The target is inactive phospholipase C-like protein 1, from Panpulmonata; the sequence shown may be one domain of it.

Target sequence: MFVFCFLTPVERVLAELGQGTPLYKVKSPTKMLERTFFLDMKNMCLYYDGSKKKNRDTSIRISKIREVREGEKDFSKKLKDLEKNLCFLLILGSTQRALCMMAEKQTTRDKWVRGLRYAIQMEQLAEQRNETDRYPFGVGFSIFQLR

Starting binder sequence: MPLSREERRRIGEQQLADLRQLIETQRRQLEAARAAGDGDEAGFQARQLRDVQDLFADKERDLAQ

Predicted structure:
Amino acid sequence: MFVFCFLTPVERVLAELGQGTPLYKVKSPTKMLERTFFLDMKNMCLYYDGSKKKNRDTSIRISKIREVREGEKDFSKKLKDLEKNLCFLLILGSTQRALCMMAEKQTTRDKWVRGLRYAIQMEQLAEQRNETDRYPFGVGFSIFQLR
Amino acid sequence: MPLSREERRRIGEQQLADLRQLIETQRRQLEAARAAGDGDEAGFQARQLRDVQDLFADKERDLAQ
């Protein structure tokens, strides 16, 4: 447990989300696909496993996510009849599409919302620094890691 | 090879300075959205500003240890 003493609360959340989380990708109120999702702070992307098929997009760049929204704060038809407190949405910027995920527990949902919001801010910070300027390696689970 | 403690502190202080600048940029974006009467954009910018302020506070606490 010594390693945990070097991480801030948000860095502990990010480390946990990088190890894989079973989530349901919601296709409709009655159709969901279970996938293991990974938040990759090194490459600044969200991806899921369970697919070795090369003919499908399995990742989403953090730079494409405009906002993360809790399910109880969204009134779209996509969450009709679902437990909204277990859901969160990724609002994709230029297309205004929303991807919806549902967690098994609200605490897991809340960690994903917090982790993704911080990842979005880290991507904005990287753009502000002109992305070729990077913080050195070895700053632990620094939220400013290389992409 | 791990960075020295002083190098990690210097990098952390640079990160705080960069976050202060991002906070000021987002404050201006929020003020512009309010001045334009764009409630949806102002709500979005306020949420973004809160998120970066939380990040700043987390990093600031990390450096104080």

Every structure and every verdict on binding given here was computed by a structure prediction model; none was measured in an assay.

The first variant carried one change, V52→A, in the binder's second helix. In the starting design, V52 packed against Q121, a polar residue on a target helix. Scoring of V52→A against the target placed it far above the starting design, so A52 was carried forward as the new parent. The shorter alanine only grazed Q121, so added contact does not explain the large predicted gain. One possibility is that a smaller side chain let the helix sit more comfortably against the target here.

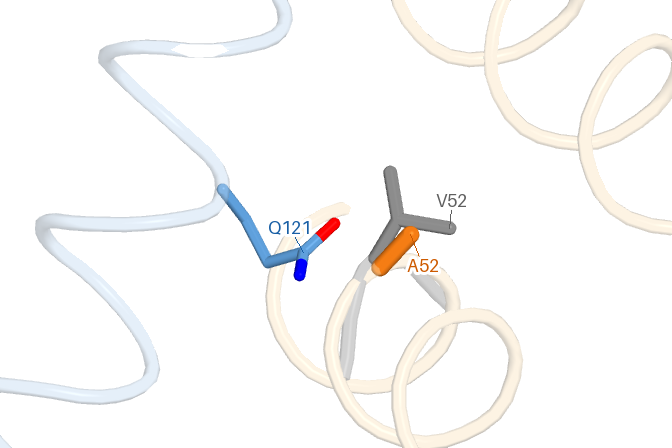
V52→A beside target residue Q121, with the old side chain in gray, the new one in orange and the target in blue. Only one of the repeated predictions is pictured each time, with dashes for its possible hydrogen bonds; the discussion ignores those that don't recur across predictions.

The next variant joined Q21→E in helix 1 to D51→S in helix 2. In the parent, Q21 packed on the target's Q128, while D51 lay against R117 and Q121. Computed against the parent, the pair came out negative for binding, and the parent was kept. The binder shifted: E21 only brushed Q128 and R129, and S51 only brushed R117 and Q121. The backbones of D18 and L22 lost their hydrogen bonds to Q128, though the backbone of Q48 gained one to Q121. Replacing D51 removed a negative charge near R117, which may have contributed, but the two changes were not separated.

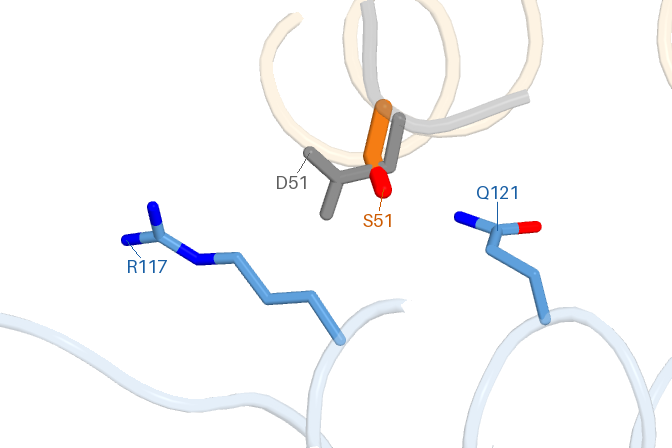
D51→S beside target residues R117 and Q121.

Two changes in helix 2 followed, F44→L and R47→I. F44 packed on R66 and E67, on a strand of the target. R47 made a salt bridge with E67, although it also sat near the like-charged R69. Binding of the target by this binder was predicted to deteriorate badly after the double change, and the parent stayed in place. In a shifted pose, L44 barely met R66 and E67, and I47 packed on E67 without any charge pairing. An isoleucine cannot answer the glutamate's charge, a likely part of the loss, but the share due to each change is unknown.

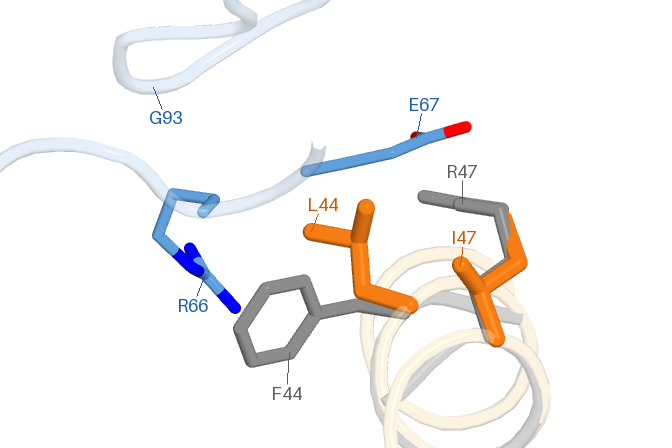
F44→L and R47→I near target residues R66, E67 and G93, with the old binder laid onto the new pose.

The next variant combined L22→Y in helix 1 with E41→L in helix 2. The backbone of L22 hydrogen-bonded to Q128, and E41 formed a salt bridge with R66. Introducing L22→Y and E41→L was predicted to lower binding to the target by a large margin, so neither was kept. The model could not place this variant reliably, so its new contacts cannot be read. Leucine at 41 has no charge to offer R66, and tyrosine at 22 is bulkier than leucine; either or both may have mattered.

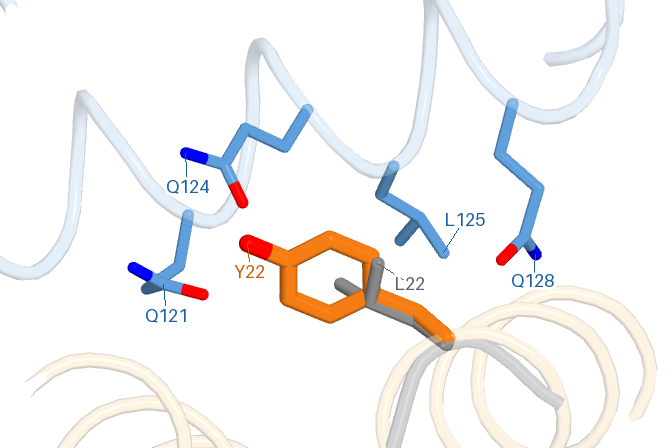
L22→Y near target residues Q121, Q124, L125 and Q128, with the variant laid onto the earlier design's pose.

Next came Q15→E, a single change in helix 1 that adds a negative charge at nearly the same size. Q15 had packed on the ring of Y135, in a target loop. On this prediction, Q15→E would make binding no different, and the parent was retained. E15 left Y135 and lightly touched R129, while D18 lost its hydrogen bond to Y135. The opposite charge of R129 may have made up for what was lost at the tyrosine.

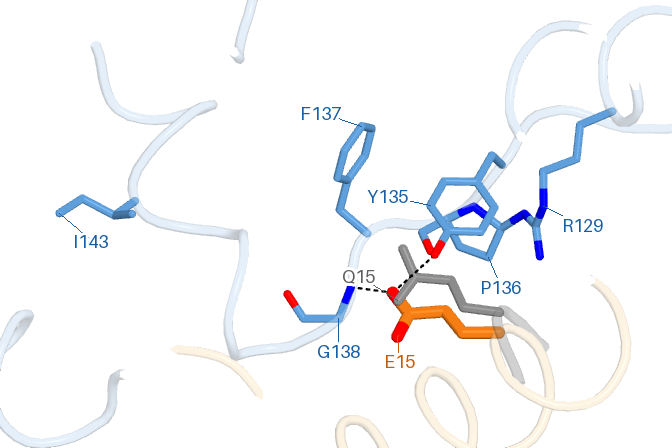
Q15→E near target residues R129, Y135, P136, F137, G138 and I143.

In helix 2, L55→I then exchanged one greasy side chain for another of equal size but different branching. L55 had been packing on Q121. Scoring of L55→I against the target placed it above the parent, and I55 was carried forward alongside A52. The pose moved, and I55 packed on both Y118 and Q121. Elsewhere, D18 lost its hydrogen bond to Y135 and Q21 its packing on Q128. The altered shape of the side chain may have suited the surface around Y118 well enough to outweigh those losses.

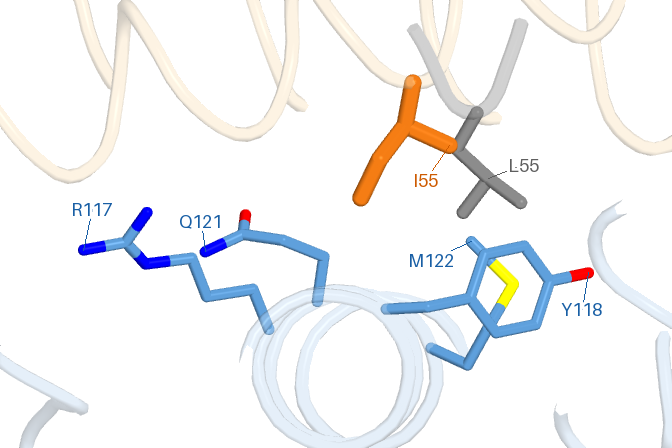
L55→I near target residues R117, Y118, Q121 and M122.

Q26→T, in helix 1, was tested on that parent. Q26 made a hydrogen bond to Q121. Computed against the parent, Q26→T was negative for binding and was not kept. T26 held no lasting contact with the target, and the binder shifted. Threonine is polar too, but it is shorter than glutamine and probably could not reach the same partner.

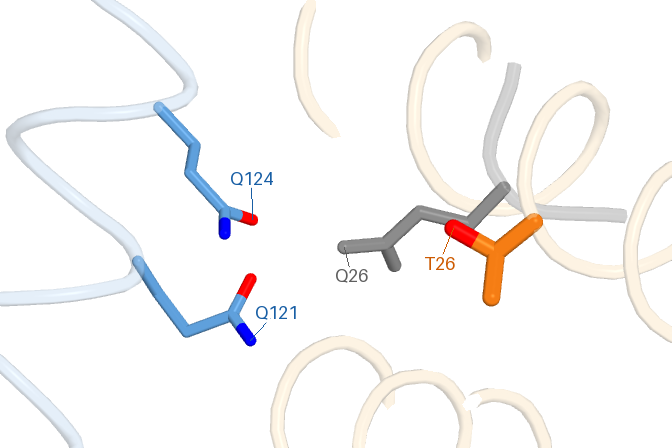
Q26→T near target residues Q121 and Q124.

The next variant made two polar residues hydrophobic: Q15→F in helix 1 and Q48→L in helix 2. In the current parent Q15 merely grazed L125, while Q48 hydrogen-bonded to Q121. Binding of the target by this binder was predicted to improve after the two changes, and both were carried forward, joining A52 and I55. F15 packed on M122 and L125, and the backbone of L48 hydrogen-bonded to Q121. D18 gave up its salt bridge with R129, and D51 its packing on Q121. A large hydrophobic ring against methionine and leucine is a plausible source of the gain, but the share of each change was not isolated.

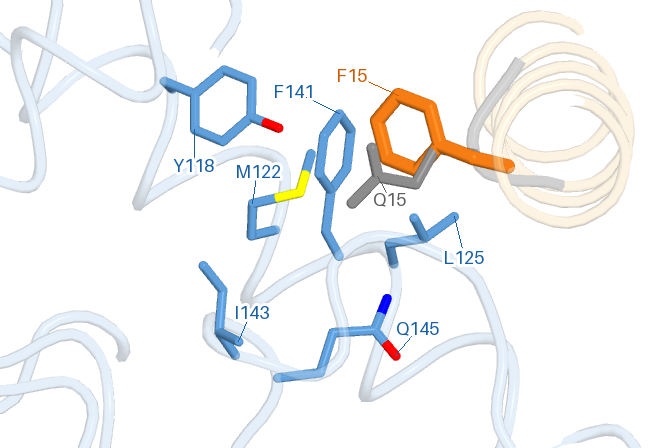
Q15→F near target residues Y118, M122, L125, F141, I143 and Q145.

F15→E was then paired with Q26→S, both in helix 1. F15 packed on M122 and L125, and Q26 hydrogen-bonded to Q121 and Q124. Introducing the pair was predicted to lower binding to the target greatly, and the parent was unchanged. E15 only skimmed Y118, V139 and G140, and S26 made no steady contact. New salt bridges, D18 with R129 and K59 with E11, appeared, while the backbones of D18 and L22 lost their hydrogen bonds to Q128. A charged side chain is a poor partner for M122 and L125, which may explain part of the drop; the serine may explain another part.

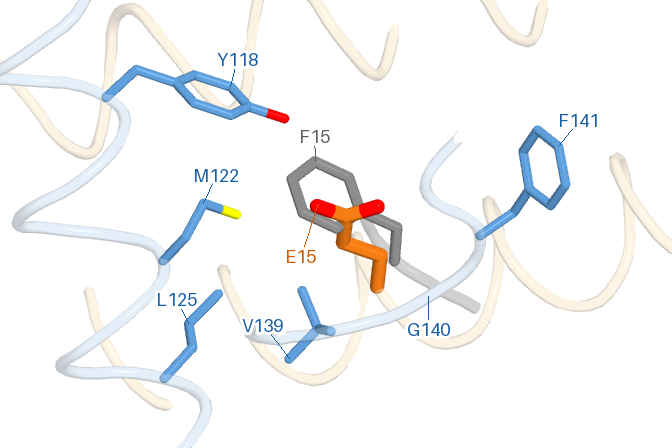
F15→E near target residues Y118, M122, L125, V139, G140 and F141.

Near the start of helix 1, I11→A trimmed a side chain that only just reached V139, in a target loop. On this prediction, I11→A would make binding no different, so I11 remained. A11 packed on V139, and D18 regained its salt bridge with R129. The original isoleucine had so little contact that its loss probably cost little.

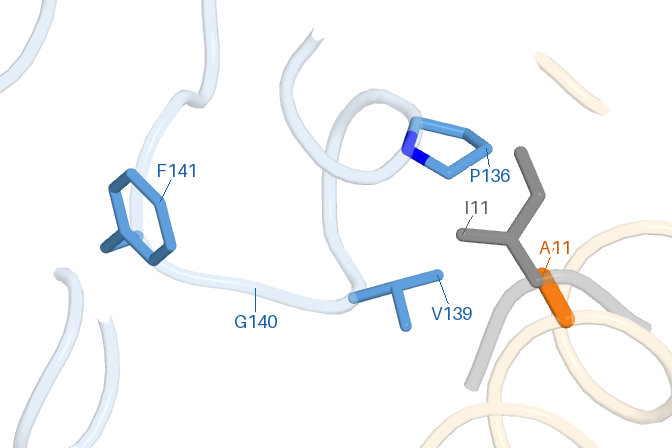
I11→A near target residues P136, V139, G140 and F141.

L22→G took away a whole side chain in the middle of helix 1. L22 packed on Q124 and L125, and its backbone hydrogen-bonded to Q128. Scoring of L22→G against the target placed it far below the parent, which was kept. G22 barely touched L125 and Q128 in a shifted pose, and the backbone hydrogen bonds from positions 18 and 22 to Q128 were gone. New packing by F15 on Y118 and L48 on Q124, and a K59 salt bridge with E11, did not compensate. Glycine has no side chain to pack and tends to loosen a helix, a likely reason for the drop.

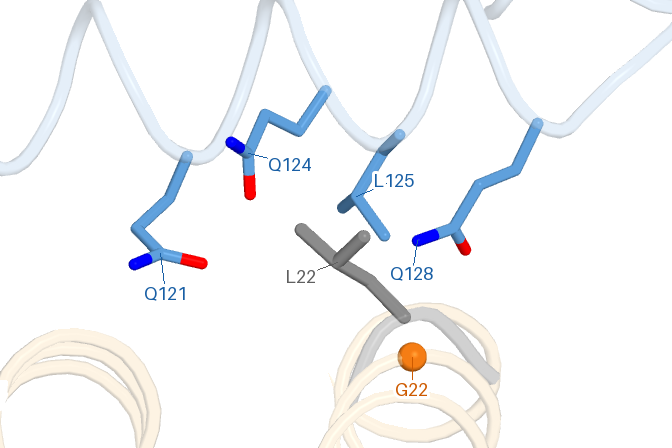
L22→G near target residues Q121, Q124, L125 and Q128.

I55→F enlarged the helix 2 residue that packed on Y118 and Q121. Computed against the parent, I55→F was flat for binding, and I55 was retained. F55 spread over V10, R114, R117, Y118 and Q121, L22 packed on Q128, and K59 formed a salt bridge with E11. The site seems to have room for an aromatic ring, but why so much added contact brought no predicted benefit is not clear from the contacts.

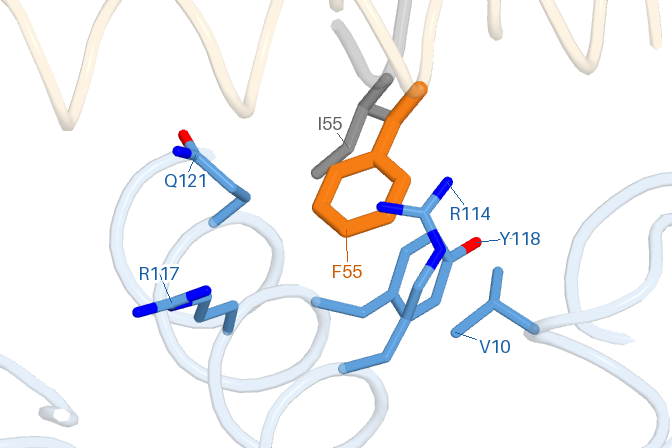
I55→F near target residues V10, R114, R117, Y118 and Q121.

L48→F likewise placed an aromatic ring in helix 2, where the backbone of L48 hydrogen-bonded to Q121. Binding of the target by this binder was predicted to remain comparable after L48→F, and L48 stayed. F48 packed on I120, Q121 and Q124 and kept the backbone hydrogen bond, but Q26 lost its hydrogen bond to Q124. That loss may have offset the new hydrophobic packing.

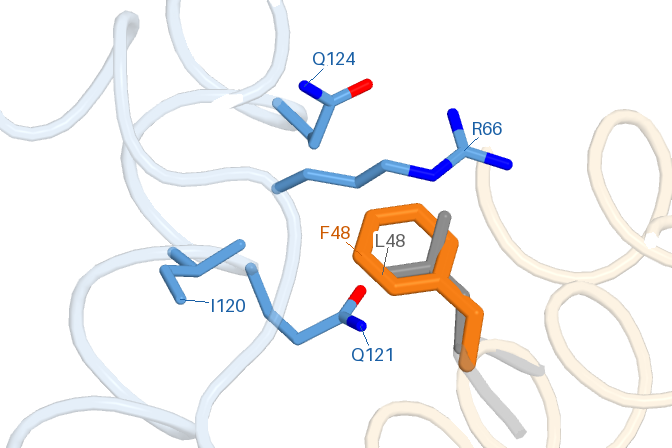
L48→F near target residues R66, I120, Q121 and Q124.

R47→H tested the salt bridge with E67 on its own. R47 paired with that glutamate despite its nearness to R69. Introducing R47→H was predicted to lower binding to the target by a wide margin, and R47 was kept. H47 still packed on E67, but the salt bridge was gone, and so were the backbone hydrogen bonds from D18 and L22 to Q128. Histidine is shorter than arginine and usually uncharged at neutral pH, so it was probably a weaker match for E67.

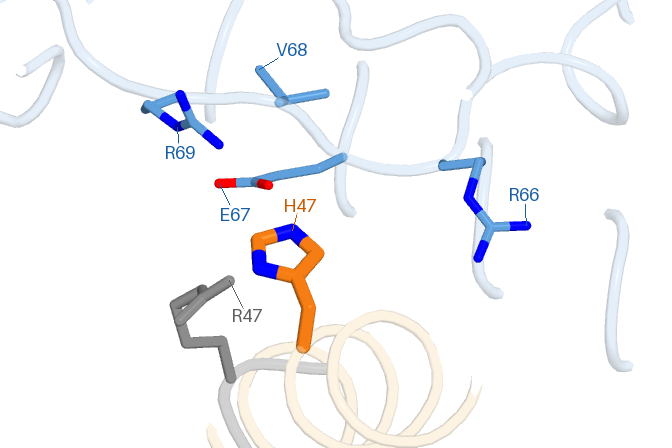
R47→H near target residues R66, E67, V68 and R69.

L48→W returned to position 48 with a still larger aromatic side chain, again replacing a leucine whose backbone hydrogen-bonded to Q121. On this prediction, L48→W would make binding much weaker, and the parent stood. W48 packed on I120 and Q124 and kept the backbone hydrogen bond, while I11, D51 and I55 each gained packing. The contacts therefore do not explain the fall. Since phenylalanine was tolerated here, tryptophan's extra bulk is a reasonable suspect.

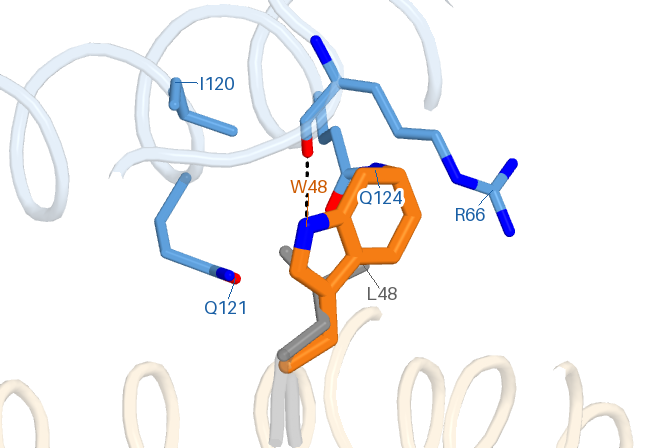
L48→W near target residues R66, I120, Q121 and Q124.

I11→M and Q26→E, both in helix 1, were tried together. I11 grazed V139, and Q26 hydrogen-bonded to Q121 and Q124. Scoring of the pair against the target placed it below the parent, and neither change was adopted. M11 found no steady contact, and E26 only brushed Q121 and Q124. Glutamate is close to glutamine in size but carries a charge, which may suit these two neutral glutamines less well.

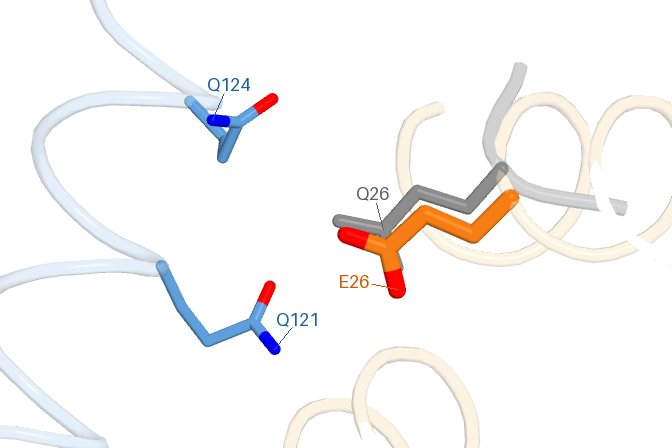
Q26→E near target residues Q121 and Q124.

I11→M was also tested alone, at the same lightly touching position beside V139. Computed against the parent, I11→M was flat for binding, so I11 stayed. M11 again had no steady contact with the target. The site appears to contribute little, which points to Q26→E as the source of the predicted loss in the paired variant.

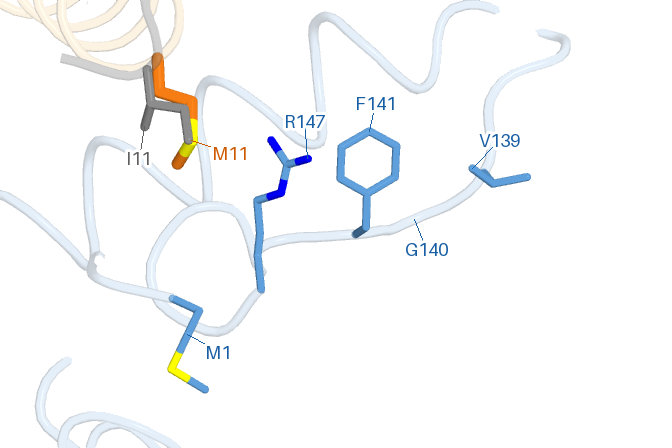
I11→M near target residues M1, V139, G140, F141 and R147.

L19→I in helix 1 was combined with R47→K in helix 2. L19 barely touched L125, and R47 held its salt bridge with E67. Binding of the target by this binder was predicted to deteriorate sharply after the two changes, and the parent was retained. I19 lightly touched M122 and L125, and K47 kept both the salt bridge and the nearness to R69. The pose shifted, however, and F44 lost its packing on E67. Keeping the positive charge was evidently not enough in this pair, but which change did the harm cannot be told.

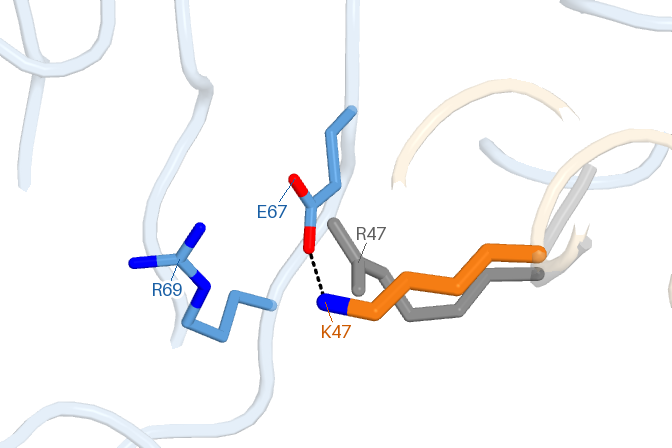
R47→K near target residues E67 and R69.

Another pair joined Q26→S in helix 1 to I55→M in helix 2. Q26 hydrogen-bonded to Q121 and Q124, while I55 packed on Y118 and Q121. Introducing both was predicted to lower binding to the target severely, and neither was kept. S26 lost steady contact, whereas M55 packed on Y118, Q121 and M122. D18 regained its salt bridge with R129, and L22 and D51 gained packing, yet the prediction still fell. Serine is probably too short to replace glutamine's contacts, though a cost from methionine cannot be excluded.

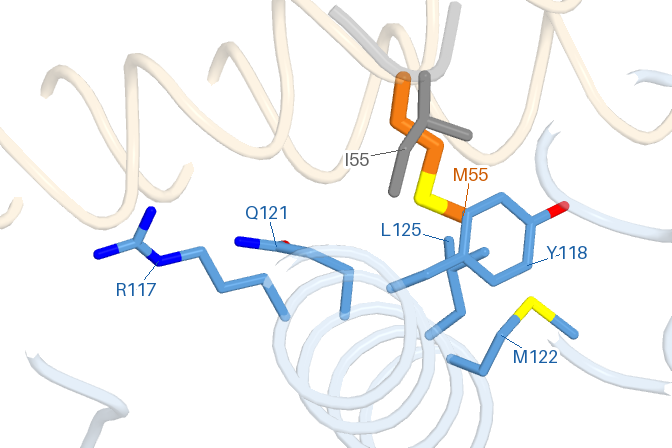
I55→M near target residues R117, Y118, Q121, M122 and L125.

The best design overall was therefore the parent carrying V52→A, L55→I, Q15→F and Q48→L, predicted to bind far better than the starting design.

Final binder sequence: MPLSREERRRIGEQFLADLRQLIETQRRQLEAARAAGDGDEAGFQARLLRDAQDIFADKERDLAQ

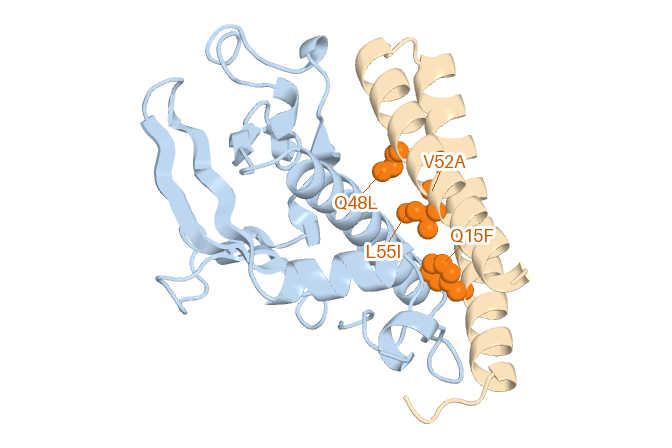
The whole final complex, with the target in pale blue, the binder in pale orange and the side chains that differ from the start as orange spheres.

Taken together, the predictions favor a two-helix binder that matches each part of this target in kind. In helix 1, position 15 should be a large hydrophobic residue facing M122 and L125, though phenylalanine's benefit was seen only together with Q48→L. Position 22 favors leucine, which packs on Q124 and L125; glycine was strongly disfavored there. Position 26 favors glutamine, whose hydrogen bonds reach Q121 and Q124. Threonine and glutamate were each predicted to do worse, and serine appeared only in poor pairs. Position 11 matters little, since alanine and methionine both left the prediction level.

In helix 2, position 47 favors arginine opposite E67. Histidine was much worse alone, and isoleucine and lysine fell within pairs. Position 52 favors small alanine, and position 55 favors isoleucine against Y118 and Q121; phenylalanine was equally acceptable, while methionine was never judged alone. Position 48 accepts leucine or phenylalanine but not tryptophan. Acidic residues also face basic ones in the final model, E41 with R66, D51 with R117 and D58 with R114, and keeping them is prudent, although no variant tested any of them alone.

What the predictions advise against is shortening or charging Q26, removing the side chain at 22, weakening the charge pairing with E67, and adding bulk merely to gain contact. The larger side chains at 48 and 55 touched more of the target without any predicted gain.